The starting design was a 64-residue helical minibinder set against the ribonuclease P protein component of a Bacteroidales bacterium.

Target sequence: MRLFFGKSEKLTSEKEIDQLFLKGRSSFLYPIKSIYLINEEEATGSRVLITVSKKNLKNASDRNLVKRRLREAYRINSHQLKETLTEKNLNISLAFIYSSSKIISFDKIETLVIKHLSNLTAIIEKRE

Starting binder sequence: DEEEEFEEILRVVEEFQADDARIARRILRTWRAAGLSLAEIFERFQEYFGTPPNAPEFLERLRQ

Folding the sequences together gives this model.
Amino acid sequence: MRLFFGKSEKLTSEKEIDQLFLKGRSSFLYPIKSIYLINEEEATGSRVLITVSKKNLKNASDRNLVKRRLREAYRINSHQLKETLTEKNLNISLAFIYSSSKIISFDKIETLVIKHLSNLTAIIEKRE
Amino acid sequence: DEEEEFEEILRVVEEFQADDARIARRILRTWRAAGLSLAEIFERFQEYFGTPPNAPEFLERLRQ
Repeated sequence: MRLFFGKSEKLTSEKEIDQLFLKGRSSFLYPIKSIYLINEEEATGSRVLITVSKKNLKNASDRNLVKRRLREAYRINSHQLKETLTEKNLNISLAFIYSSSKIISFDKIETLVIKHLSNLTAIIEKRE
Repeated sequence: DEEEEFEEILRVVEEFQADDARIARRILRTWRAAGLSLAEIFERFQEYFGTPPNAPEFLERLRQ
């Protein structure tokens, strides 16, 4: 049985991005910034945006490599967050922004993503 | 004028976020529609995405 994935192509995703960057709260663990917004909407599930500026990494292949590492780190380590959100009947909009001109290893990216997600899960667990 | 300065901010942002330029433009327009000043918009962009060239000089002009 496959784990389900949220709806990625809906027009409402642009509205969620707008609200995320307007009202979201940020955290920075160099070189990865996260921005999150907790939603009570049931319909779309949790969504992740990943971005790398062209200034920091000029080669598109390097930017794509970092994006893939961030996506994989999130995929592997997001199960606790998703379970907590489901228990609370919540959804989240989340962005990761990579802010370095150096490509760091998958292990370092994963460590930072785990810290971001653990901190966020703790925030959600304290929420009523 | 203020519209011309906003378009300049958009151009700077789109060059720096080329792969995600459409998303970046949308975010800045949302901030402007929400009432953030051009200086606040550029400052928040820098906080999230990093400092473009000539940012201190540009910010000083925006704050006037």

The binder's second and third helices lay around the target's Phe21 and Leu22. The end of its first helix met the target's Lys54 and Lys55, and the acidic loop that followed faced the target's Arg63 and Lys67. Binding was never measured: all structures and effects here came from computational prediction. Each design made swaps in the baseline, the best binder up to that point.

## Design 1: position 16

Phenylalanine 16, which lay against the target's Lys55 and hydrogen-bonded backbone to backbone with Lys54, was changed to histidine. The swap was predicted to stabilize the complex and was kept. Contacts were unchanged, though a more polar ring may suit these charged surroundings.

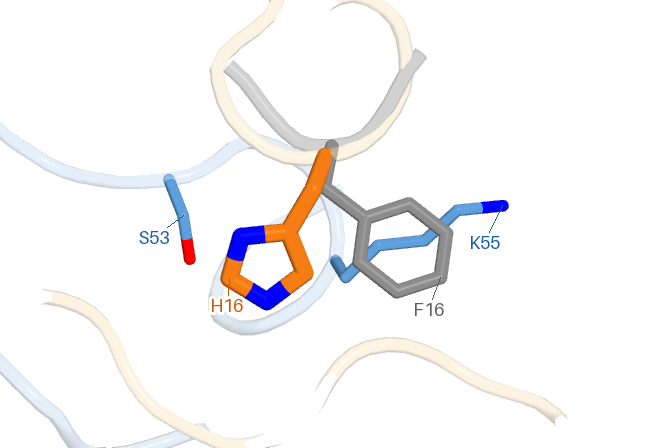
Phenylalanine 16 to histidine near the target's Ser53 and Lys55, with the old side chain gray, the new one orange and target residues blue. Only one of the repeated predictions is pictured each time, with dashes for its possible hydrogen bonds; the discussion ignores those that don't recur across predictions.

## Design 2: position 31

Tryptophan 31 went to tyrosine. It had covered the target's Phe21 and Leu22 and hydrogen-bonded to the Phe21 backbone. The predicted effect was negative, so tryptophan stayed. The binder could not be placed reliably, perhaps because tyrosine could not match the indole's breadth and hydrogen-bond geometry.

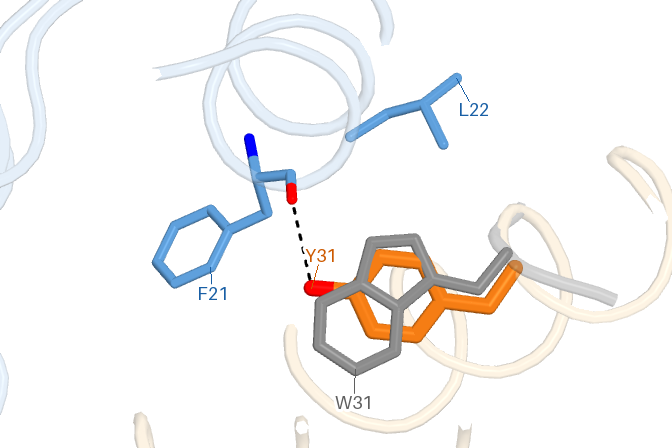
Tryptophan 31 to tyrosine beside the target's Phe21 and Leu22.

## Design 3: positions 17 and 31

Glutamine 17, hydrogen-bonded to the target's Thr51, became asparagine, and tryptophan 31, over the target's Phe21 and Leu22, became phenylalanine. The pair was predicted to destabilize the complex greatly and was dropped. The binder's placement was uncertain. Phenylalanine lacks the indole's hydrogen-bond donor, but the shorter Asn17 may have contributed too.

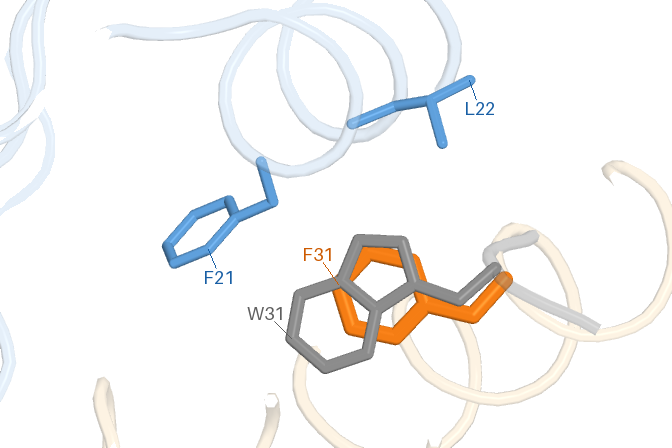
Tryptophan 31 to phenylalanine beside the target's Phe21 and Leu22.

## Design 4: position 26

Arginine 26, salt-bridged to the target's Glu14 and Asp18, was swapped to serine. The predicted effect was positive, and this became the baseline. Ser26 touched Glu14 and hydrogen-bonded to Asp18, while the binder's Thr51 gained a backbone hydrogen bond to the target's Lys55. A small side chain may have let the helix sit more comfortably.

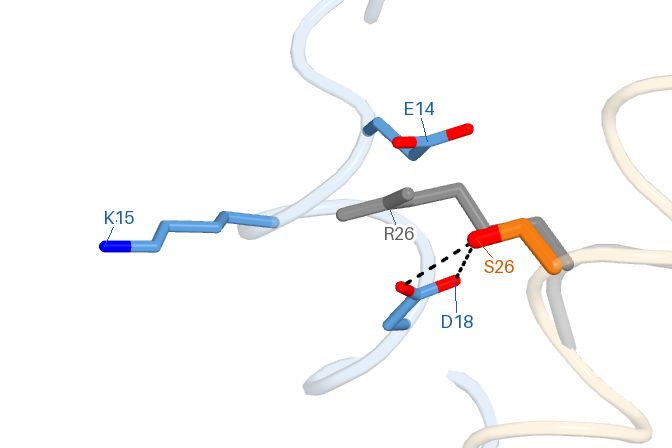
Arginine 26 to serine near the target's Glu14, Lys15 and Asp18.

## Design 5: position 44

Arginine 44, which hydrogen-bonded to the backbone of the target's Leu22, became lysine. Predicted stability was essentially unchanged, and arginine stayed. Lys44 only grazed the target's Phe21 and Leu22, suggesting that the hydrogen bond added little.

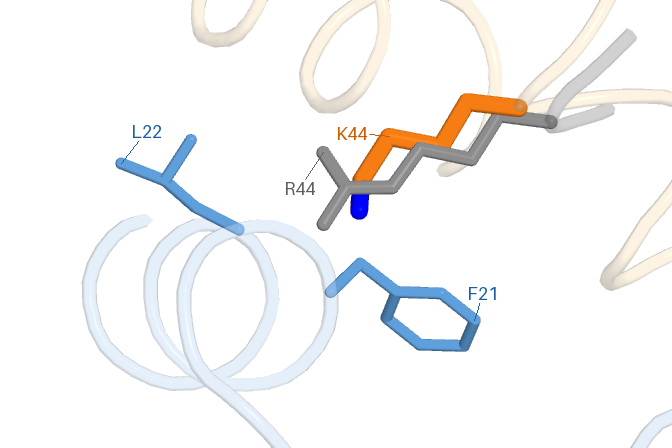
Arginine 44 to lysine near the target's Phe21 and Leu22.

## Design 6: positions 20 and 48

Aspartate 20 went to threonine and tyrosine 48 to asparagine. The first had hydrogen-bonded to the target's Thr51, and the second had rested on its Phe21 and Ile35. A strongly negative predicted effect ruled the pair out. No dependable binding arrangement emerged, and either the lost charge or the lost nonpolar surface could have been responsible.

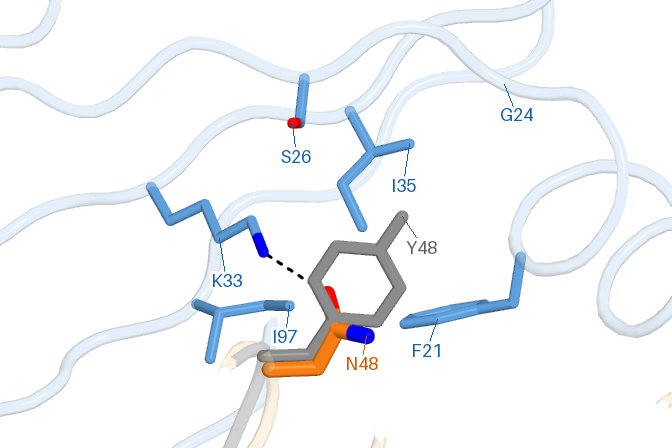
Tyrosine 48 to asparagine near the target's Phe21, Lys33, Ile35 and Ile97.

## Design 7: positions 18 and 19

Alanine 18, against the target's Lys54, became valine, and aspartate 19, salt-bridged to the target's Arg63 and Lys67, became asparagine. These swaps were predicted to destabilize the complex and were discarded. Val18 made no lasting contact, and Asn19 bonded to the target's Val52 backbone instead. The binder's Asp20 and Phe49 also lost contacts. Removing the charge was a plausible cause, though valine's bulk was another.

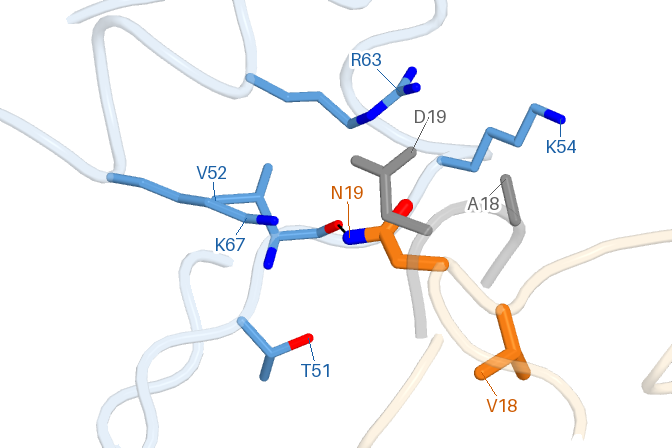
Aspartate 19 to asparagine and alanine 18 to valine near the target's Val52, Lys54, Arg63 and Lys67.

## Design 8: positions 17 and 51

Glutamine 17, now against the target's Ser53, went to methionine, and threonine 51, backbone-bonded to the target's Lys55, went to proline. Together they were predicted to stabilize the complex, and both were kept. Met17 merely brushed the target, and Pro51 retained the bond. New contacts included a salt bridge from the binder's Glu15 to the target's Lys54. Proline may have stiffened its loop, but neither swap was tested alone.

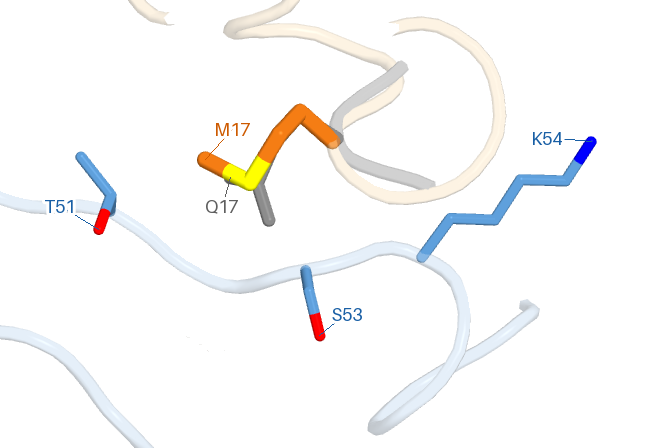
Glutamine 17 to methionine near the target's Thr51, Ser53 and Lys54.

## Design 9: positions 47 and 48

Glutamate 47, with a backbone hydrogen bond to the target's Lys33, became aspartate, and tyrosine 48, on the target's Phe21 and Ile35, became threonine. The predicted effect was positive, giving a new baseline. Asp47 kept the bond, Thr48 touched only Phe21, and the binder's Thr30 reached the target's Leu22. The smaller pair perhaps allowed a closer fit.

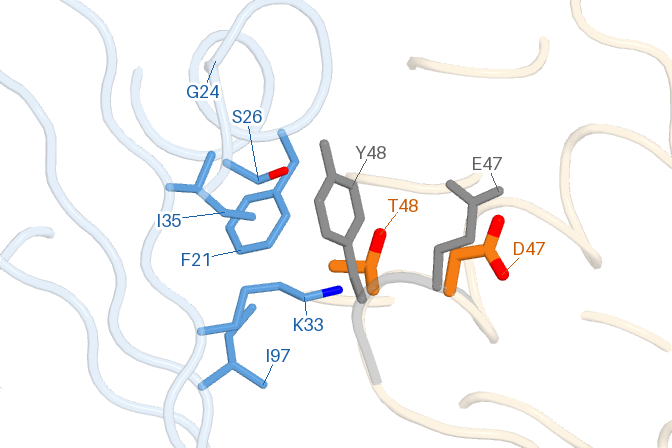
Tyrosine 48 to threonine and glutamate 47 to aspartate near the target's Phe21, Lys33 and Ile35.

## Design 10: positions 15, 18 and 49

This design changed glutamate 15 to phenylalanine, alanine 18 to glycine and phenylalanine 49 to histidine. The first two had touched the target's Lys54, Glu15 only lightly, while Phe49 had lain against the target's Phe21 and Ile97. Severe destabilization was predicted, and none was kept. The binding mode became uncertain. A polar ring on that hydrophobic patch was one suspect, a more flexible loop another.

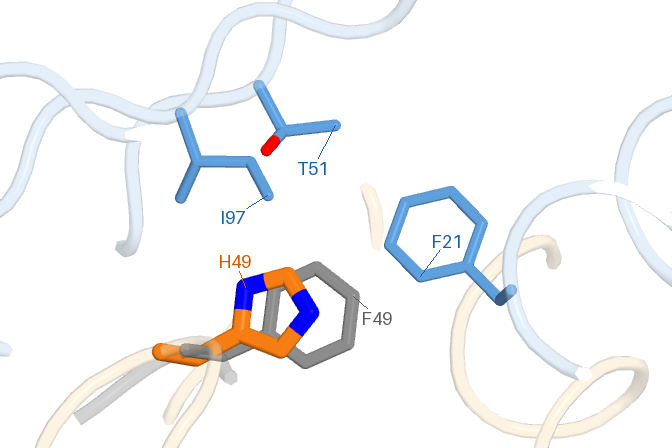
Phenylalanine 49 to histidine near the target's Phe21, Thr51 and Ile97.

## Design 11: position 26

Serine 26, hydrogen-bonded to the target's Asp18, was returned to arginine. The predicted effect was negative, so serine remained. Salt bridges to the target's Glu14 and Asp18 came back, but the binder's Ile23 and Thr30 lost the target's Ile17 and Leu22, respectively. Arginine's bulk apparently cost more in nearby packing than its charge repaid.

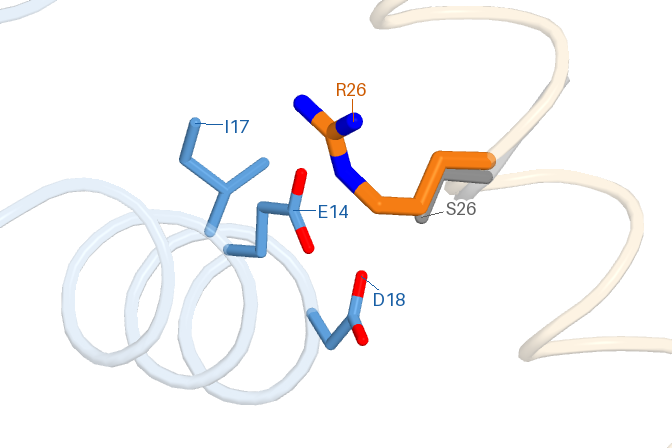
Serine 26 to arginine near the target's Glu14, Ile17 and Asp18.

## Design 12: positions 15 and 44

Glutamate 15, loosely touching the target's Lys54, became proline, and arginine 44, bonded to the backbone of the target's Phe21 and Leu22, became leucine. The pair was predicted to destabilize the complex sharply and was rejected. Pro15 still skimmed Lys54, while Leu44 had no consistent partner. Proline may have distorted the first helix, or position 44 may need a long, basic side chain.

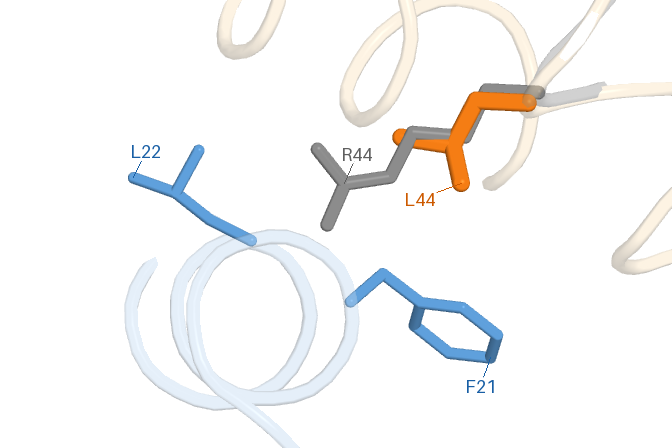
Arginine 44 to leucine near the target's Phe21 and Leu22.

## Design 13: positions 18 and 20

Alanine 18, beside the target's Lys54, went to leucine, and aspartate 20, touching the target's Thr51 and salt-bridged to Lys67, went to serine. With a negative predicted effect, both were dropped. Leu18 made only glancing contact, Ser20 made none that persisted, and the binder's His16 left the target's Ser53. The missing salt bridge probably mattered, though leucine may also have fitted poorly.

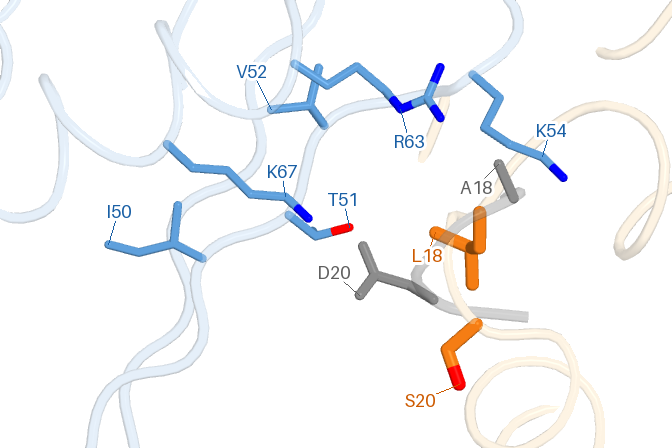
Aspartate 20 to serine and alanine 18 to leucine near the target's Thr51, Lys54 and Lys67.

## Design 14: position 20

Aspartate 20, the partner of the target's Thr51 and Lys67, was changed to valine alone. This was predicted to destabilize the complex greatly, and the baseline stood. Val20 still touched Thr51 but could not pair with Lys67, which pointed to a need for negative charge here.

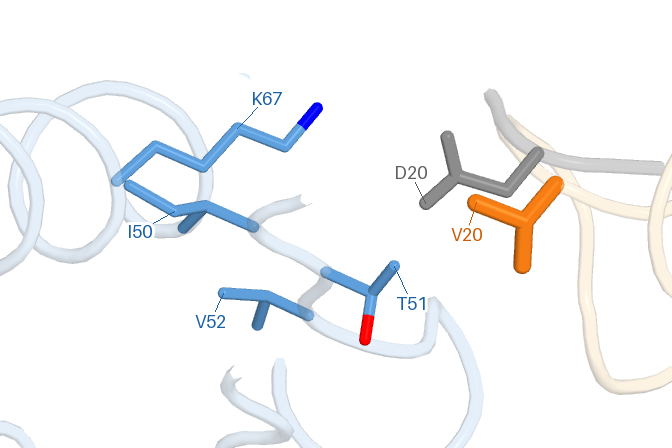
Aspartate 20 to valine near the target's Thr51 and Lys67.

## Design 15: position 44

Arginine 44, now bonded to the backbone of both Phe21 and Leu22 on the target, again became lysine. The predicted effect was neutral, and the swap was not kept. Lys44 just reached Phe21, and the binder's Thr30 lost Leu22. Those contacts seemed dispensable, at least with the positive charge preserved.

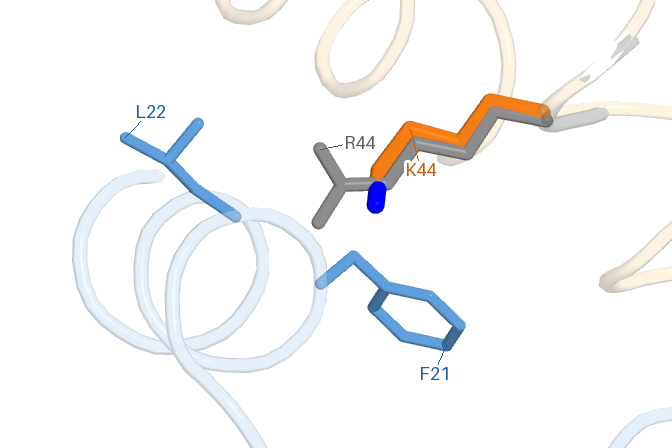
Arginine 44 to lysine beside the target's Phe21 and Leu22.

## Design 16: positions 26 and 48

Serine 26, bonded to the target's Asp18, became histidine, and threonine 48, on the target's Phe21, became tryptophan. The predicted effect was strongly negative, and neither was retained. His26 hydrogen-bonded to the target's Asp18 and Glu14 backbone, and Trp48 added the target's Ile35, but the binder's Arg44 lost its bonds to the target backbone. Despite the new contacts, the larger rings may have pushed the helices out of position.

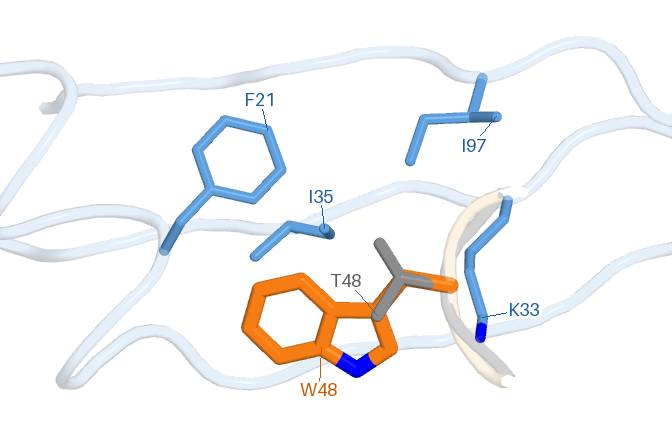
Threonine 48 to tryptophan near the target's Phe21, Lys33, Ile35 and Ile97.

## Design 17: positions 20, 53 and 58

The swaps were aspartate 20 to glutamate, proline 53 to aspartate and phenylalanine 58 to leucine. Only Asp20 had steadily touched the target, at Thr51 and Lys67. The set was predicted to stabilize the complex and became the baseline. Glu20 preserved those contacts, Asp53 formed a salt bridge with the target's Lys55, and Leu58 stayed clear. The binder's His16 gained a backbone bond to Lys55 while losing the target's Ser53. The added charge pair may have helped, but no swap was isolated.

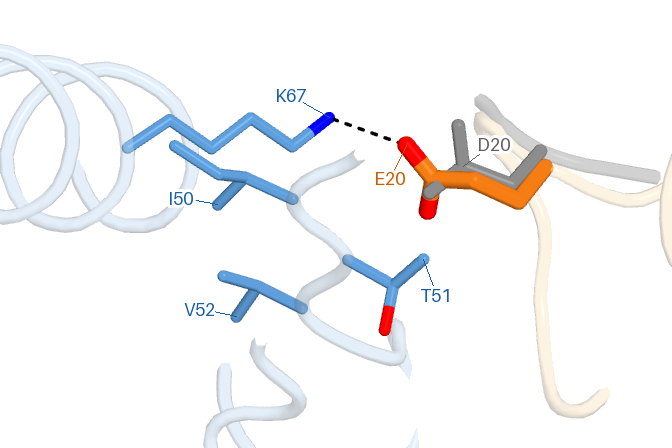
Aspartate 20 to glutamate near the target's Thr51 and Lys67.

## Design 18: positions 15 and 48

Glutamate 15, salt-bridged to the target's Lys54, went to aspartate, and threonine 48, against the target's Phe21, went to methionine. Predicted stability hardly moved, so the baseline stayed. Asp15 held the bridge, and Met48 added contacts with the target's Ile35 and Lys33, while the binder's Asp53 lost its packing against the target's Lys55. Gains and losses may have canceled.

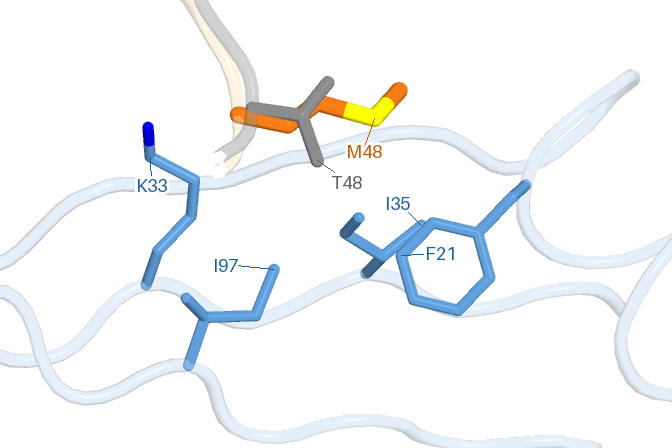
Threonine 48 to methionine near the target's Phe21, Lys33, Ile35 and Ile97.

## Design 19: position 34

Alanine 34, in faint contact with the target's Leu22, became asparagine. No appreciable effect was predicted, and alanine was retained. Asn34 sat more fully against Leu22, but a polar amide probably gained little from a nonpolar partner.

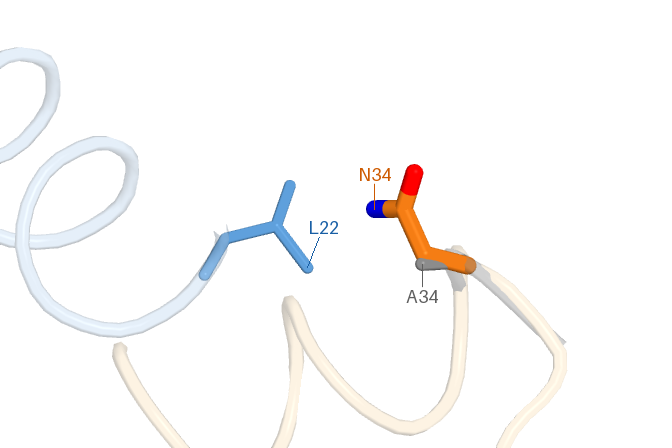
Alanine 34 to asparagine beside the target's Leu22.

Design 17 was the best overall. It was predicted to form a far more stable complex than the starting design, with a confidently modelled interface.

Final binder sequence: DEEEEFEEILRVVEEHMADEARIARSILRTWRAAGLSLAEIFERFQDTFGPPDNAPELLERLRQ

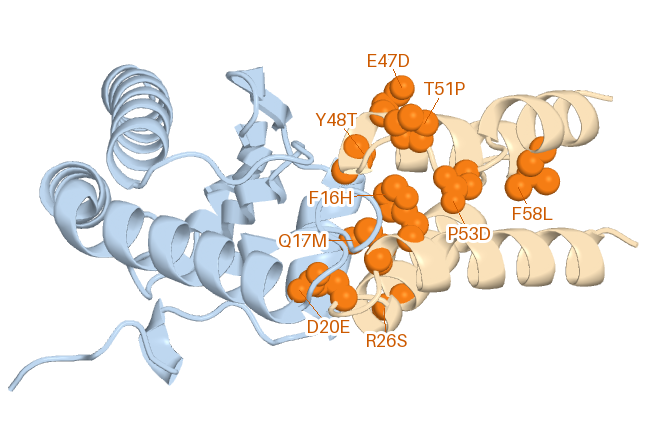
The final complex, with the target pale blue, the binder pale orange and side chains that differ from the start as orange spheres.

The predictions favored nonpolar cover for the target's Ile17, Phe21, Leu22, Leu49 and Ile97, supplied mainly by the binder's Ile23, Ile27, Trp31 and Phe49. Near the target's Asp18 they favored small hydrogen-bonding side chains, the binder's Ser26 and Thr30. Opposite the target's Lys54, Lys55, Arg63 and Lys67, they favored acids at binder positions 15, 19, 20 and 53, with the clearest evidence at 20. Histidine was preferred to phenylalanine at binder position 16, while 44 accepted arginine or lysine and 48 accepted threonine or methionine.

The predictions argued against a smaller ring at binder position 31, an uncharged residue at 20 and arginine at 26, even with its salt bridges. Less certainly, since these swaps came with others, they discouraged replacing the binder's Ala18 or Phe49, neutralizing its Asp19, or placing proline at 15 or tryptophan at 48.